The target was a SnoaL-like domain-containing protein from Actinomycetes. Its binding site combined an exposed loop, the polar face of a helix and a hydrophobic patch bordered by the C-terminal tail. The binder was an 89-residue minibinder.

Target sequence: MIDSPDVLWQAPEGDHPARRAARRSMAAAAAGRKDEWLALFAPDALVEDPVGPSMLDPEGKGHRGHEGIGRFWDEHIGSARVRFRVTDSFANGPCCANVTTITTTLDGGATMTIDCVIVYTVDENGLITSLRAHWEPDRALATLTAP

Starting binder sequence: MKIYLMKDSDYDLKFIVLDDGNAEIILTRKKDGYYQLILITDIAKDFLKNLIDVAENGGTVTSFVLYVLAEAKEDKGIKIPPWIKPGEQ

The two are predicted to dock like this:
């Protein structure tokens, strides 16, 4: 398991494949390690972040496969630094839902806080098949602070 | 007048810096061509320099827009307009 100083886990820690995948995904994203992050996903995985339609996903179709998920990284994650605080976590069947606060810092120093619920679904090998992040862009934008 | 172009999978962004120190941003949504026209007046020289730096050094559409919104929230010189259908007015 990869521990990260930028993932503050304040939630239940009981072992579960989807919870492990969630923690690994958050750690890789916070570390800015695109290849490590992509390797956590099944080849046909779907990322919805936020679940759309939204300003960030106008058609609401999400980002599919390593190609689509990699473009999502390049366009939205890779130009920023993210930190995670997880305050609750619920694992059932192949899924884990996490009550999460994401702090995003842009290269110019602007910051935004995203309060969300992130649901991870894994396959029998522990690879992520679905990542659904439930957050409201208008609420997040209201927290935007210039450096 | 100087014009900067930035693109991603969902948007085209045109950033126009006028000779009088004003600027505008045209953000066009690719799926349907709807756009926002963001007018920037009374822009401080440091703010404008920072926007130009992001535009010139490979900033993403998302990072550029978020930087603009963060500064606008503090400066009050920018309002986010509604999406406009192509061909209206």
């Amino acid at each position: 398991m990869i521990d990260s100083p930028d993932v503050l886990w304040q939630a239940p820690e009981g072992d579960h494949p989807a919870r492990r995948a969630a923690r690994r995904s958050m750690a890789a994203a916070a570390a800015g390690r695109k290849d490590e992050w992509l390797a956590l996903f099944a080849p046909d995985a779907l990322v919805e972040d936020p679940v759309g339609p939204s300003m960030l996903d106008p058609e609401g179709k999400g980002h599919r496969g390593h190609e689509g998920i990699g473009r999502f990284w390049d366009e939205h994650i890779g130009s920023a630094r993210v930190r995670f605080r997880v305050t609750d976590s619920f694992a059932n069947g192949p899924c884990c839902a996490n009550v999460t606060t994401i702090t995003t810092t842009l290269d110019g120093g602007a910051t935004m806080t995203i309060d969300c619920v992130i649901v991870y679904t894994v396959d029998e090998n522990g690879l992520i098949t679905s990542l659904r992040a439930h957050w409201e862009p208008d609420r997040a934008l209201a927290t935007l602070t210039a450096p | 007048m100087k014009i900067y172009l930035m693109k991603d999978s969902d948007y085209d962004l045109k950033f126009i810096v006028l000779d009088d120190g004003n600027a505008e941003i045209i953000l066009t949504r690719k799926k349907d061509g709807y756009y926002q026209l963001i007018l920037i007046t009374d822009i401080a020289k440091d703010f404008l320099k920072n926007l130009i730096d992001v535009a010139e050094n490979g900033g993403t559409v998302t990072s550029f827009v978020l930087y603009v919104l963060a500064e606008a929230k503090e400066d009050k010189g920018i309002k986010i307009p509604p999406w406009i259908k192509p061909g209206e007015q």

All structures, and all verdicts on whether a replacement strengthened, weakened or maintained binding, came from computation rather than measurement.

At the start, binder residues 8–11, R29 and K31 lay against the target's M55–E59 loop and E75. The binder's second helix ran from target H76 past L106 to the tail at A142–A146.

The first candidate carried S9→E + S63→L + E71→K. Binder S9 had hydrogen-bonded to target E75, while S63 grazed S79 and L106, and E71 grazed A146. Computed binding went down sharply, and no reliable complex emerged. A glutamate beside E75 may have been repelled, though the three effects could not be separated.

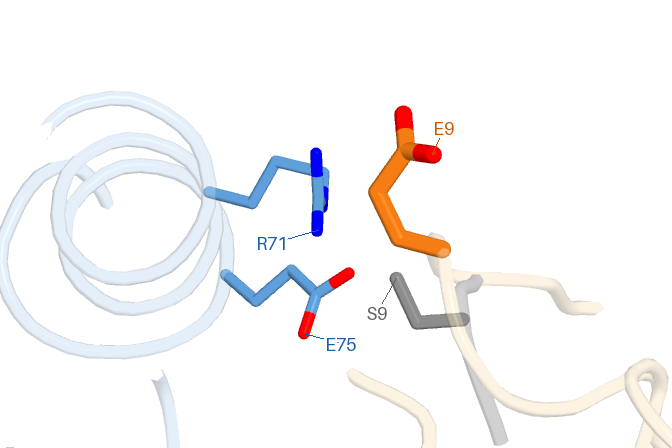
S9→E near target R71 and E75, with the old side chain gray, the new one orange and target residues blue. Dashes in these pictures mark polar contacts in a single prediction; the discussion ignores those that don't recur across predictions.

S9→K + E71→Y again changed the loop serine bonded to target E75 and the helix glutamate near A146. This candidate came out far ahead in the prediction and became the running best. K9 kept the backbone hydrogen bond to E75 and leaned on target R71, Y71 rested on A146, and binder Y67 gained contacts with L106, D107 and G109. Better seating of the helix was a plausible cause, but neither replacement was tested alone.

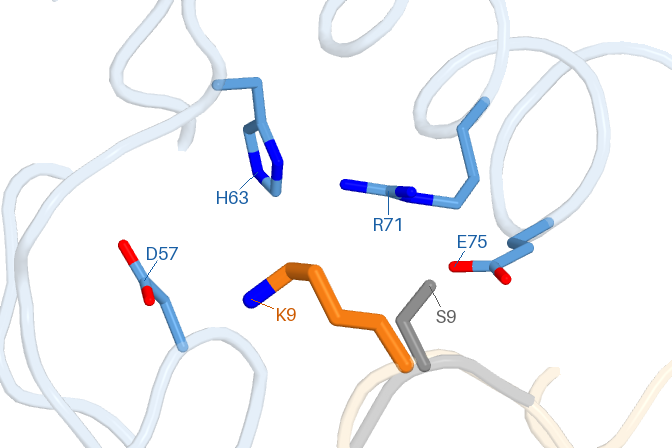
S9→K among target D57, H63, R71 and E75.

In K9→M + D10→V + R29→V, the lysine had touched target R71 and E75, and the other two had flanked P58. The modelled interface deteriorated severely, leaving no trustworthy placement. Short, branched valines may have cradled the proline poorly.

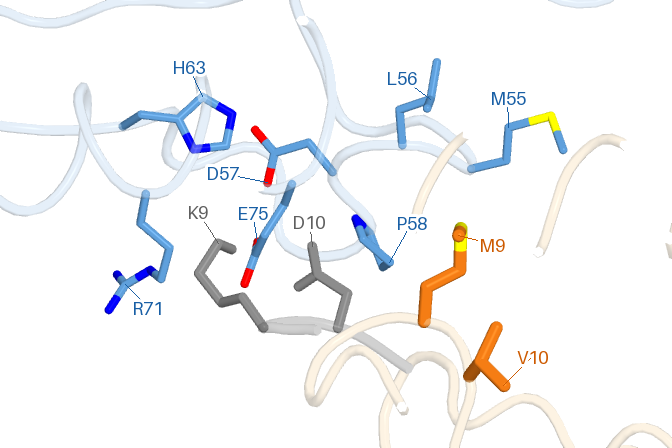
K9→M + D10→V laid onto the earlier pose, with target M55–P58, R71 and E75.

R29→M + K31→G + E74→D altered two binder residues lying against target P58, of which K31 also bonded to its backbone and touched E59, plus a glutamate that skimmed A146. The candidate was predicted to bind far more weakly. Its docking was uncertain, perhaps because the grip on the P58 loop had loosened. Both candidates lacking R29 fared badly, but neither isolated it.

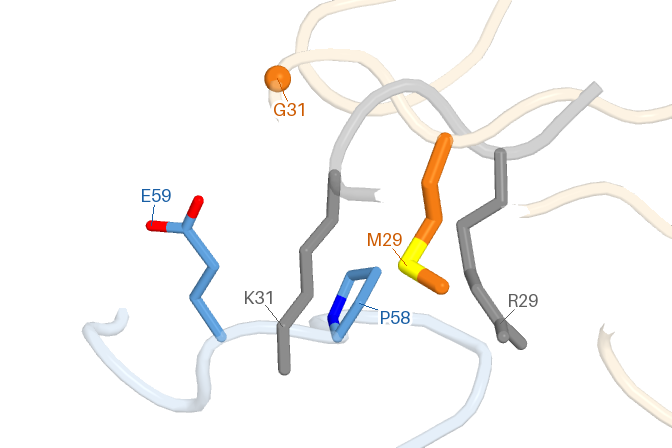
K31→G + R29→M beside target P58 and E59.

D8→E lengthened a binder strand residue that sat against target E75 despite their like charges. Computed binding fell steeply, with no dependable arrangement to inspect. The extra methylene may have pushed the two carboxylates too close.

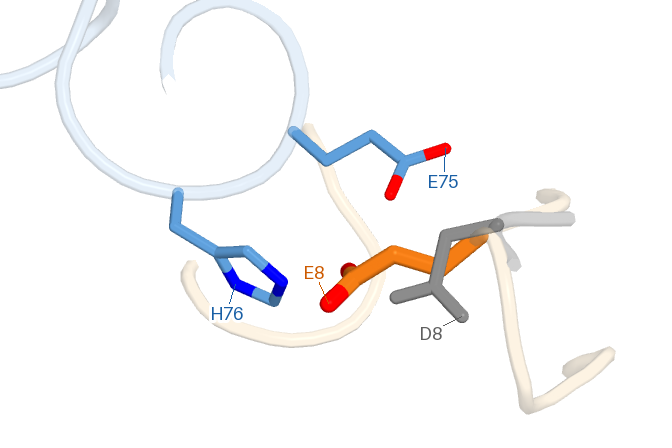
D8→E laid onto the earlier pose, near target E75 and H76.

Y67→L replaced a second-helix tyrosine that touched target L106, G108, A110 and P147 and bonded to the backbone of D107 and G109. The modelled interface improved, making this the running best. Leucine retained only G108 and P147, but binder N50 gained a hydrogen bond to the G108 backbone, L66 reached L144 and Y71 reached P147. Although some packing was lost elsewhere, the smaller side chain probably let its neighbours settle closer.

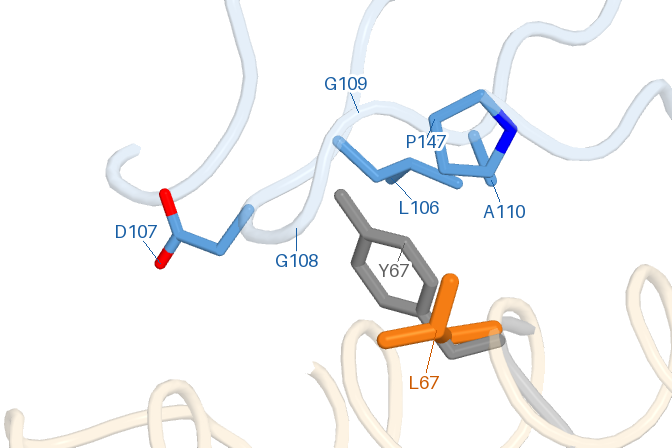
Y67→L against target L106–A110 and P147.

T60→N changed a binder loop residue that rested on target E75 and hydrogen-bonded to S79. It came out far behind in the prediction. Asparagine made no lasting contact, and binder K73 lost its bond to the L141 backbone. Threonine's compact pairing of hydroxyl and methyl apparently suited this spot better than an amide.

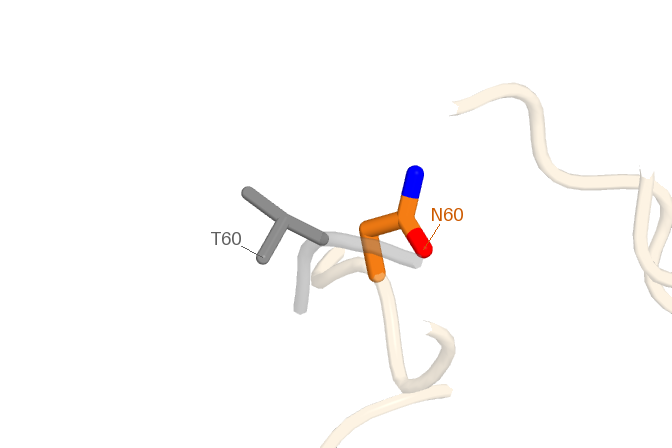
T60→N with the old binder laid onto the new pose and no target residue near enough to draw.

K9→S + L66→F exchanged the lysine at target R71 and E75 and a helix leucine on L106 and L144. Predicted binding was about the same. Serine restored a side-chain hydrogen bond to E75, and phenylalanine spread across target M55, L56, L106 and M112. Lost contacts, including binder K73's bond to L141, may have offset these gains.

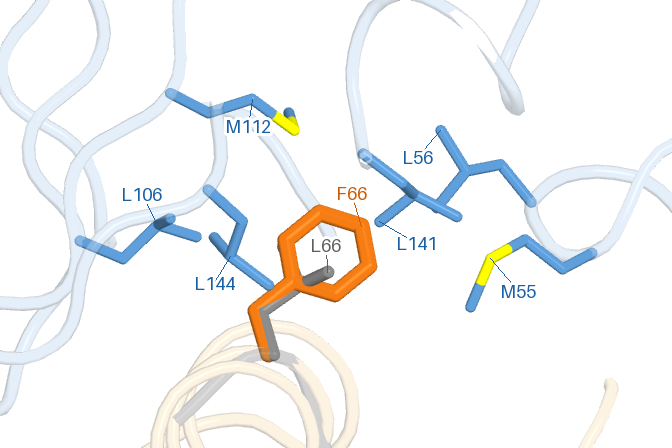
L66→F among target M55, L56, L106, M112, L141 and L144.

L66→F was then made alone, again replacing the leucine on target L106 and L144. The prediction stayed roughly level. The ring reached L56, L106, M112 and L141, while binder K73 again lost its L141 bond. The hydrophobic patch seemed to accept either side chain.

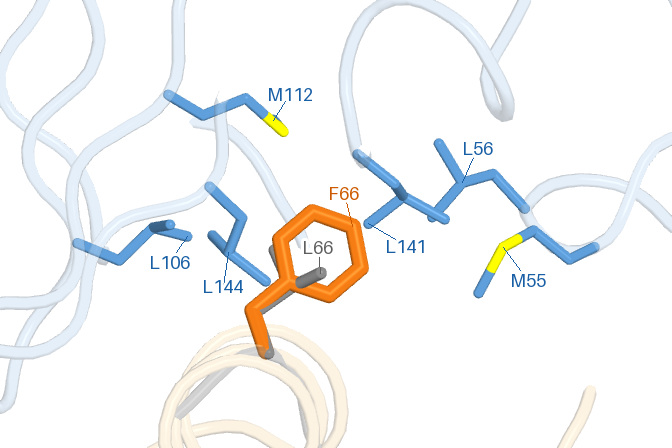
L66→F alone, facing target M55, L56, L106, M112, L141 and L144.

A70→F replaced a second-helix alanine lying against target L144 and A146. Computed binding dropped drastically, and the binder could not be placed with confidence. The ring probably had too little room so close to the target's tail.

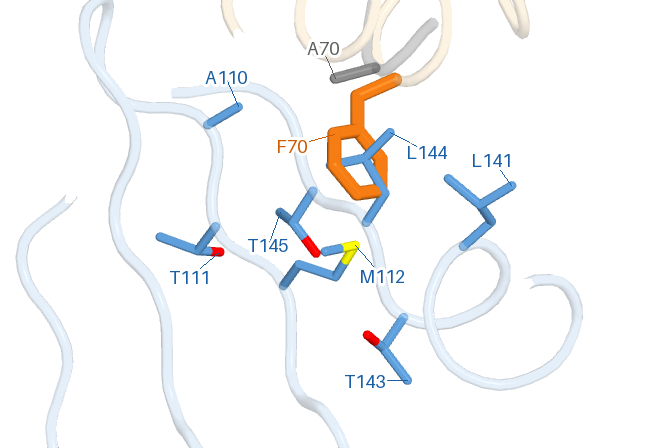
A70→F laid onto the earlier pose, near target A110–M112, L141 and T143–T145.

K9→S + D10→Y + K31→S changed the binder's contacts with target R71 and E75, with P58, and with E59, respectively. Computed binding hardly moved. Y10 covered L56–P58 and hydrogen-bonded to D57, and S9 bonded to E75, but S31 had no consistent partner. Gains and losses may have cancelled.

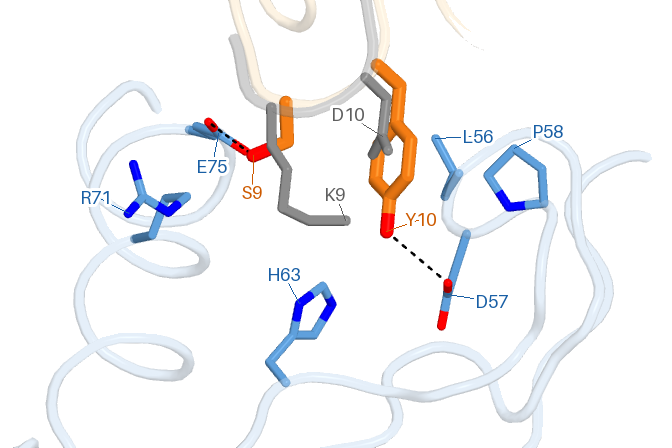
D10→Y + K9→S beside target L56–P58, H63, R71 and E75.

K9→S + F47→R + L66→F revisited the lysine at target R71 and E75 and the leucine on L106 and L144, and also replaced a first-helix phenylalanine with no regular target partner. The candidate was predicted to bind more tightly and became the running best. S9 bonded to E75, and F66 lay on M55, L106, M112 and L141. Because those two replacements together had been neutral, F47→R appeared to make the difference. R47 only brushed target A146, so its contacts did not explain the gain.

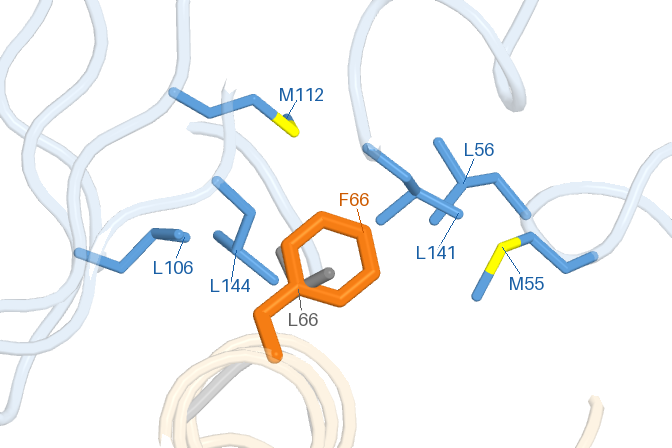
L66→F within the patch formed by target M55, L56, L106, M112, L141 and L144.

In D8→H + T60→K + L67→Y, the aspartate had touched target E75, the threonine E75 and S79, and the leucine G108 and P147. The modelled interface deteriorated greatly. H8 bonded to E75, K60 formed a salt bridge with D107, and Y67 bonded to the backbone of D107 and A110. However, the hydrogen bonds from binder positions 50, 60 and 62 to target G108, S79 and H76 disappeared, suggesting that the new contacts came with a poorer overall fit.

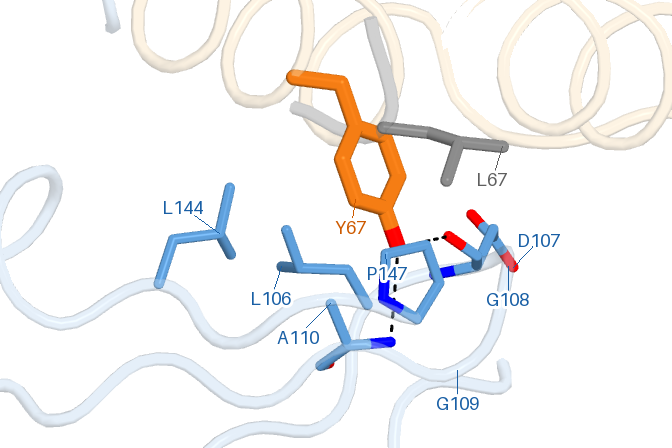
L67→Y against target L106–A110, L144 and P147.

D10→Y + K31→S + I84→R changed the aspartate on target P58, the lysine on P58 and E59, and a loop isoleucine outside the interface. Predicted binding held steady. Y10 covered target L56–P58 and H63 and bonded to D57, S31 kept only E59, and R84 found no partner. Again, the tyrosine may have made up for what the serine lost.

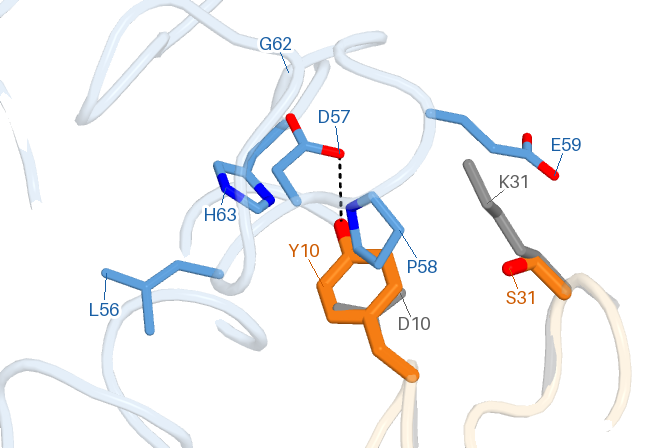
D10→Y + K31→S along target L56–E59, G62 and H63.

L69→I + K73→V replaced a helix leucine that skimmed target L141 and L144 and a lysine bonded to the backbone of L141, A142 and L144. Computed binding went down. I69 rested on L144, but V73 made no persistent contact. The likelier cause was the loss of lysine's amino group, which suits the exposed carbonyls at the end of a helix.

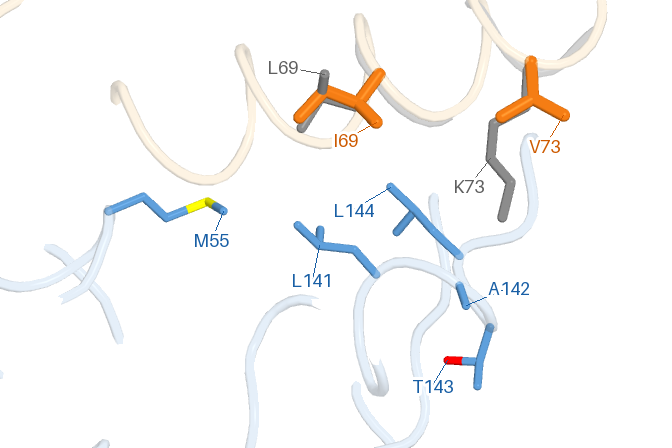
K73→V + L69→I near target M55 and L141–L144.

S9→R replaced the serine bonded to target E75. The candidate came out about even in the prediction. Arginine kept the backbone bond to E75, formed a salt bridge with target D57, bonded to G62 and H63, and touched R71. New like-charge encounters, binder D10 with D57 and binder K30 with R71, may have cancelled the benefit.

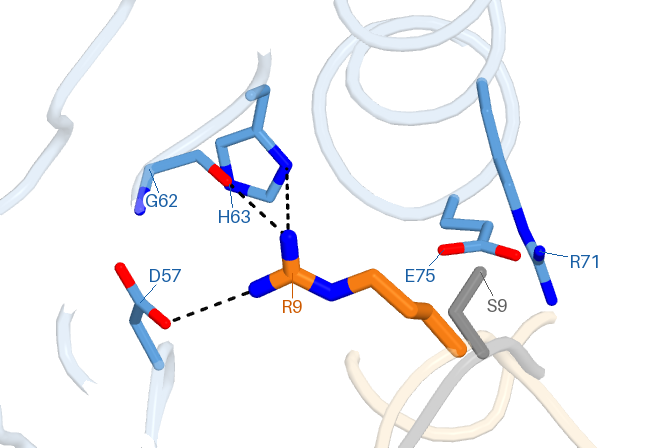
S9→R among target D57, G62, H63, R71 and E75.

A70→Y changed the alanine on target L144 and A146. It was predicted to bind much more weakly. Tyrosine touched L144–A146, but binder T60 lost its bond to S79, L67 left P147 and Y71 left A146. As with phenylalanine, the bulk probably wedged the helix away.

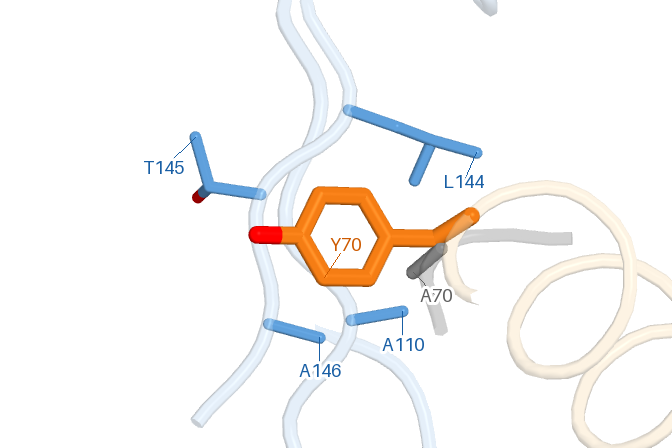
A70→Y beside target A110 and L144–A146.

K31→S, made alone, replaced the lysine that touched target P58 and E59 and bonded to the P58 backbone. Computed binding was essentially unchanged. Serine retained only E59, so the lysine's hold on P58 seemed dispensable.

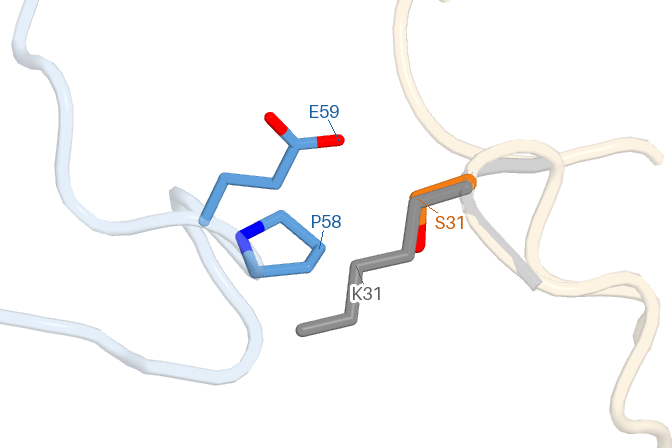
K31→S next to target P58 and E59.

D8→S + D10→A replaced the aspartates against target E75 and P58. The modelled interface neither improved nor deteriorated. Both smaller residues kept their partners, and binder F66 reached L56. Neither carboxylate appeared essential, and removing the like charge near E75 brought no evident gain.

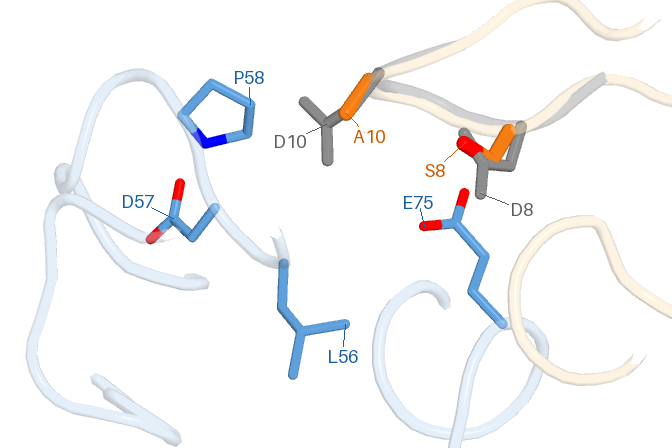
D10→A + D8→S near target L56–P58 and E75.

The best design overall was the K9→S + F47→R + L66→F candidate. It differed from the start by F47→R + L66→F + Y67→L + E71→Y, position 9 having returned to serine. It was predicted to bind far more tightly than the start, with a confidently modelled interface.

Final binder sequence: MKIYLMKDSDYDLKFIVLDDGNAEIILTRKKDGYYQLILITDIAKDRLKNLIDVAENGGTVTSFVFLVLAYAKEDKGIKIPPWIKPGEQ

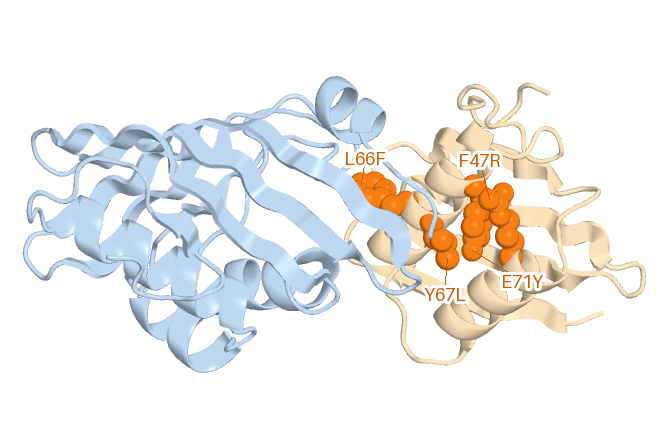
The final complex, with the target pale blue, the binder pale orange and side chains that differ from the start as orange spheres.

The predictions favored a second helix seated closely on the target's hydrophobic patch and tail. On the binder, that meant phenylalanine or leucine at 66, leucine over tyrosine at 67, a small alanine at 70, tyrosine at 71 against target A146 and P147, and lysine at 73 to bond to the backbone around L141–L144. Binder N50, T60 and T62 supplied hydrogen bonds to target G108, S79 and H76, and arginine at 47 helped for reasons the contacts left unclear.

At the target's exposed loop, binder Y11 and R29 lay against P58, while nearby positions were more permissive: serine, lysine or arginine served at 9, aspartate, tyrosine or alanine at 10, and lysine or serine at 31. The predictions disfavored aromatic rings at 70, glutamate at 8 and asparagine at 60. On the weaker evidence of combined replacements, they also disfavored glutamate at 9 and the loss of R29 or K73.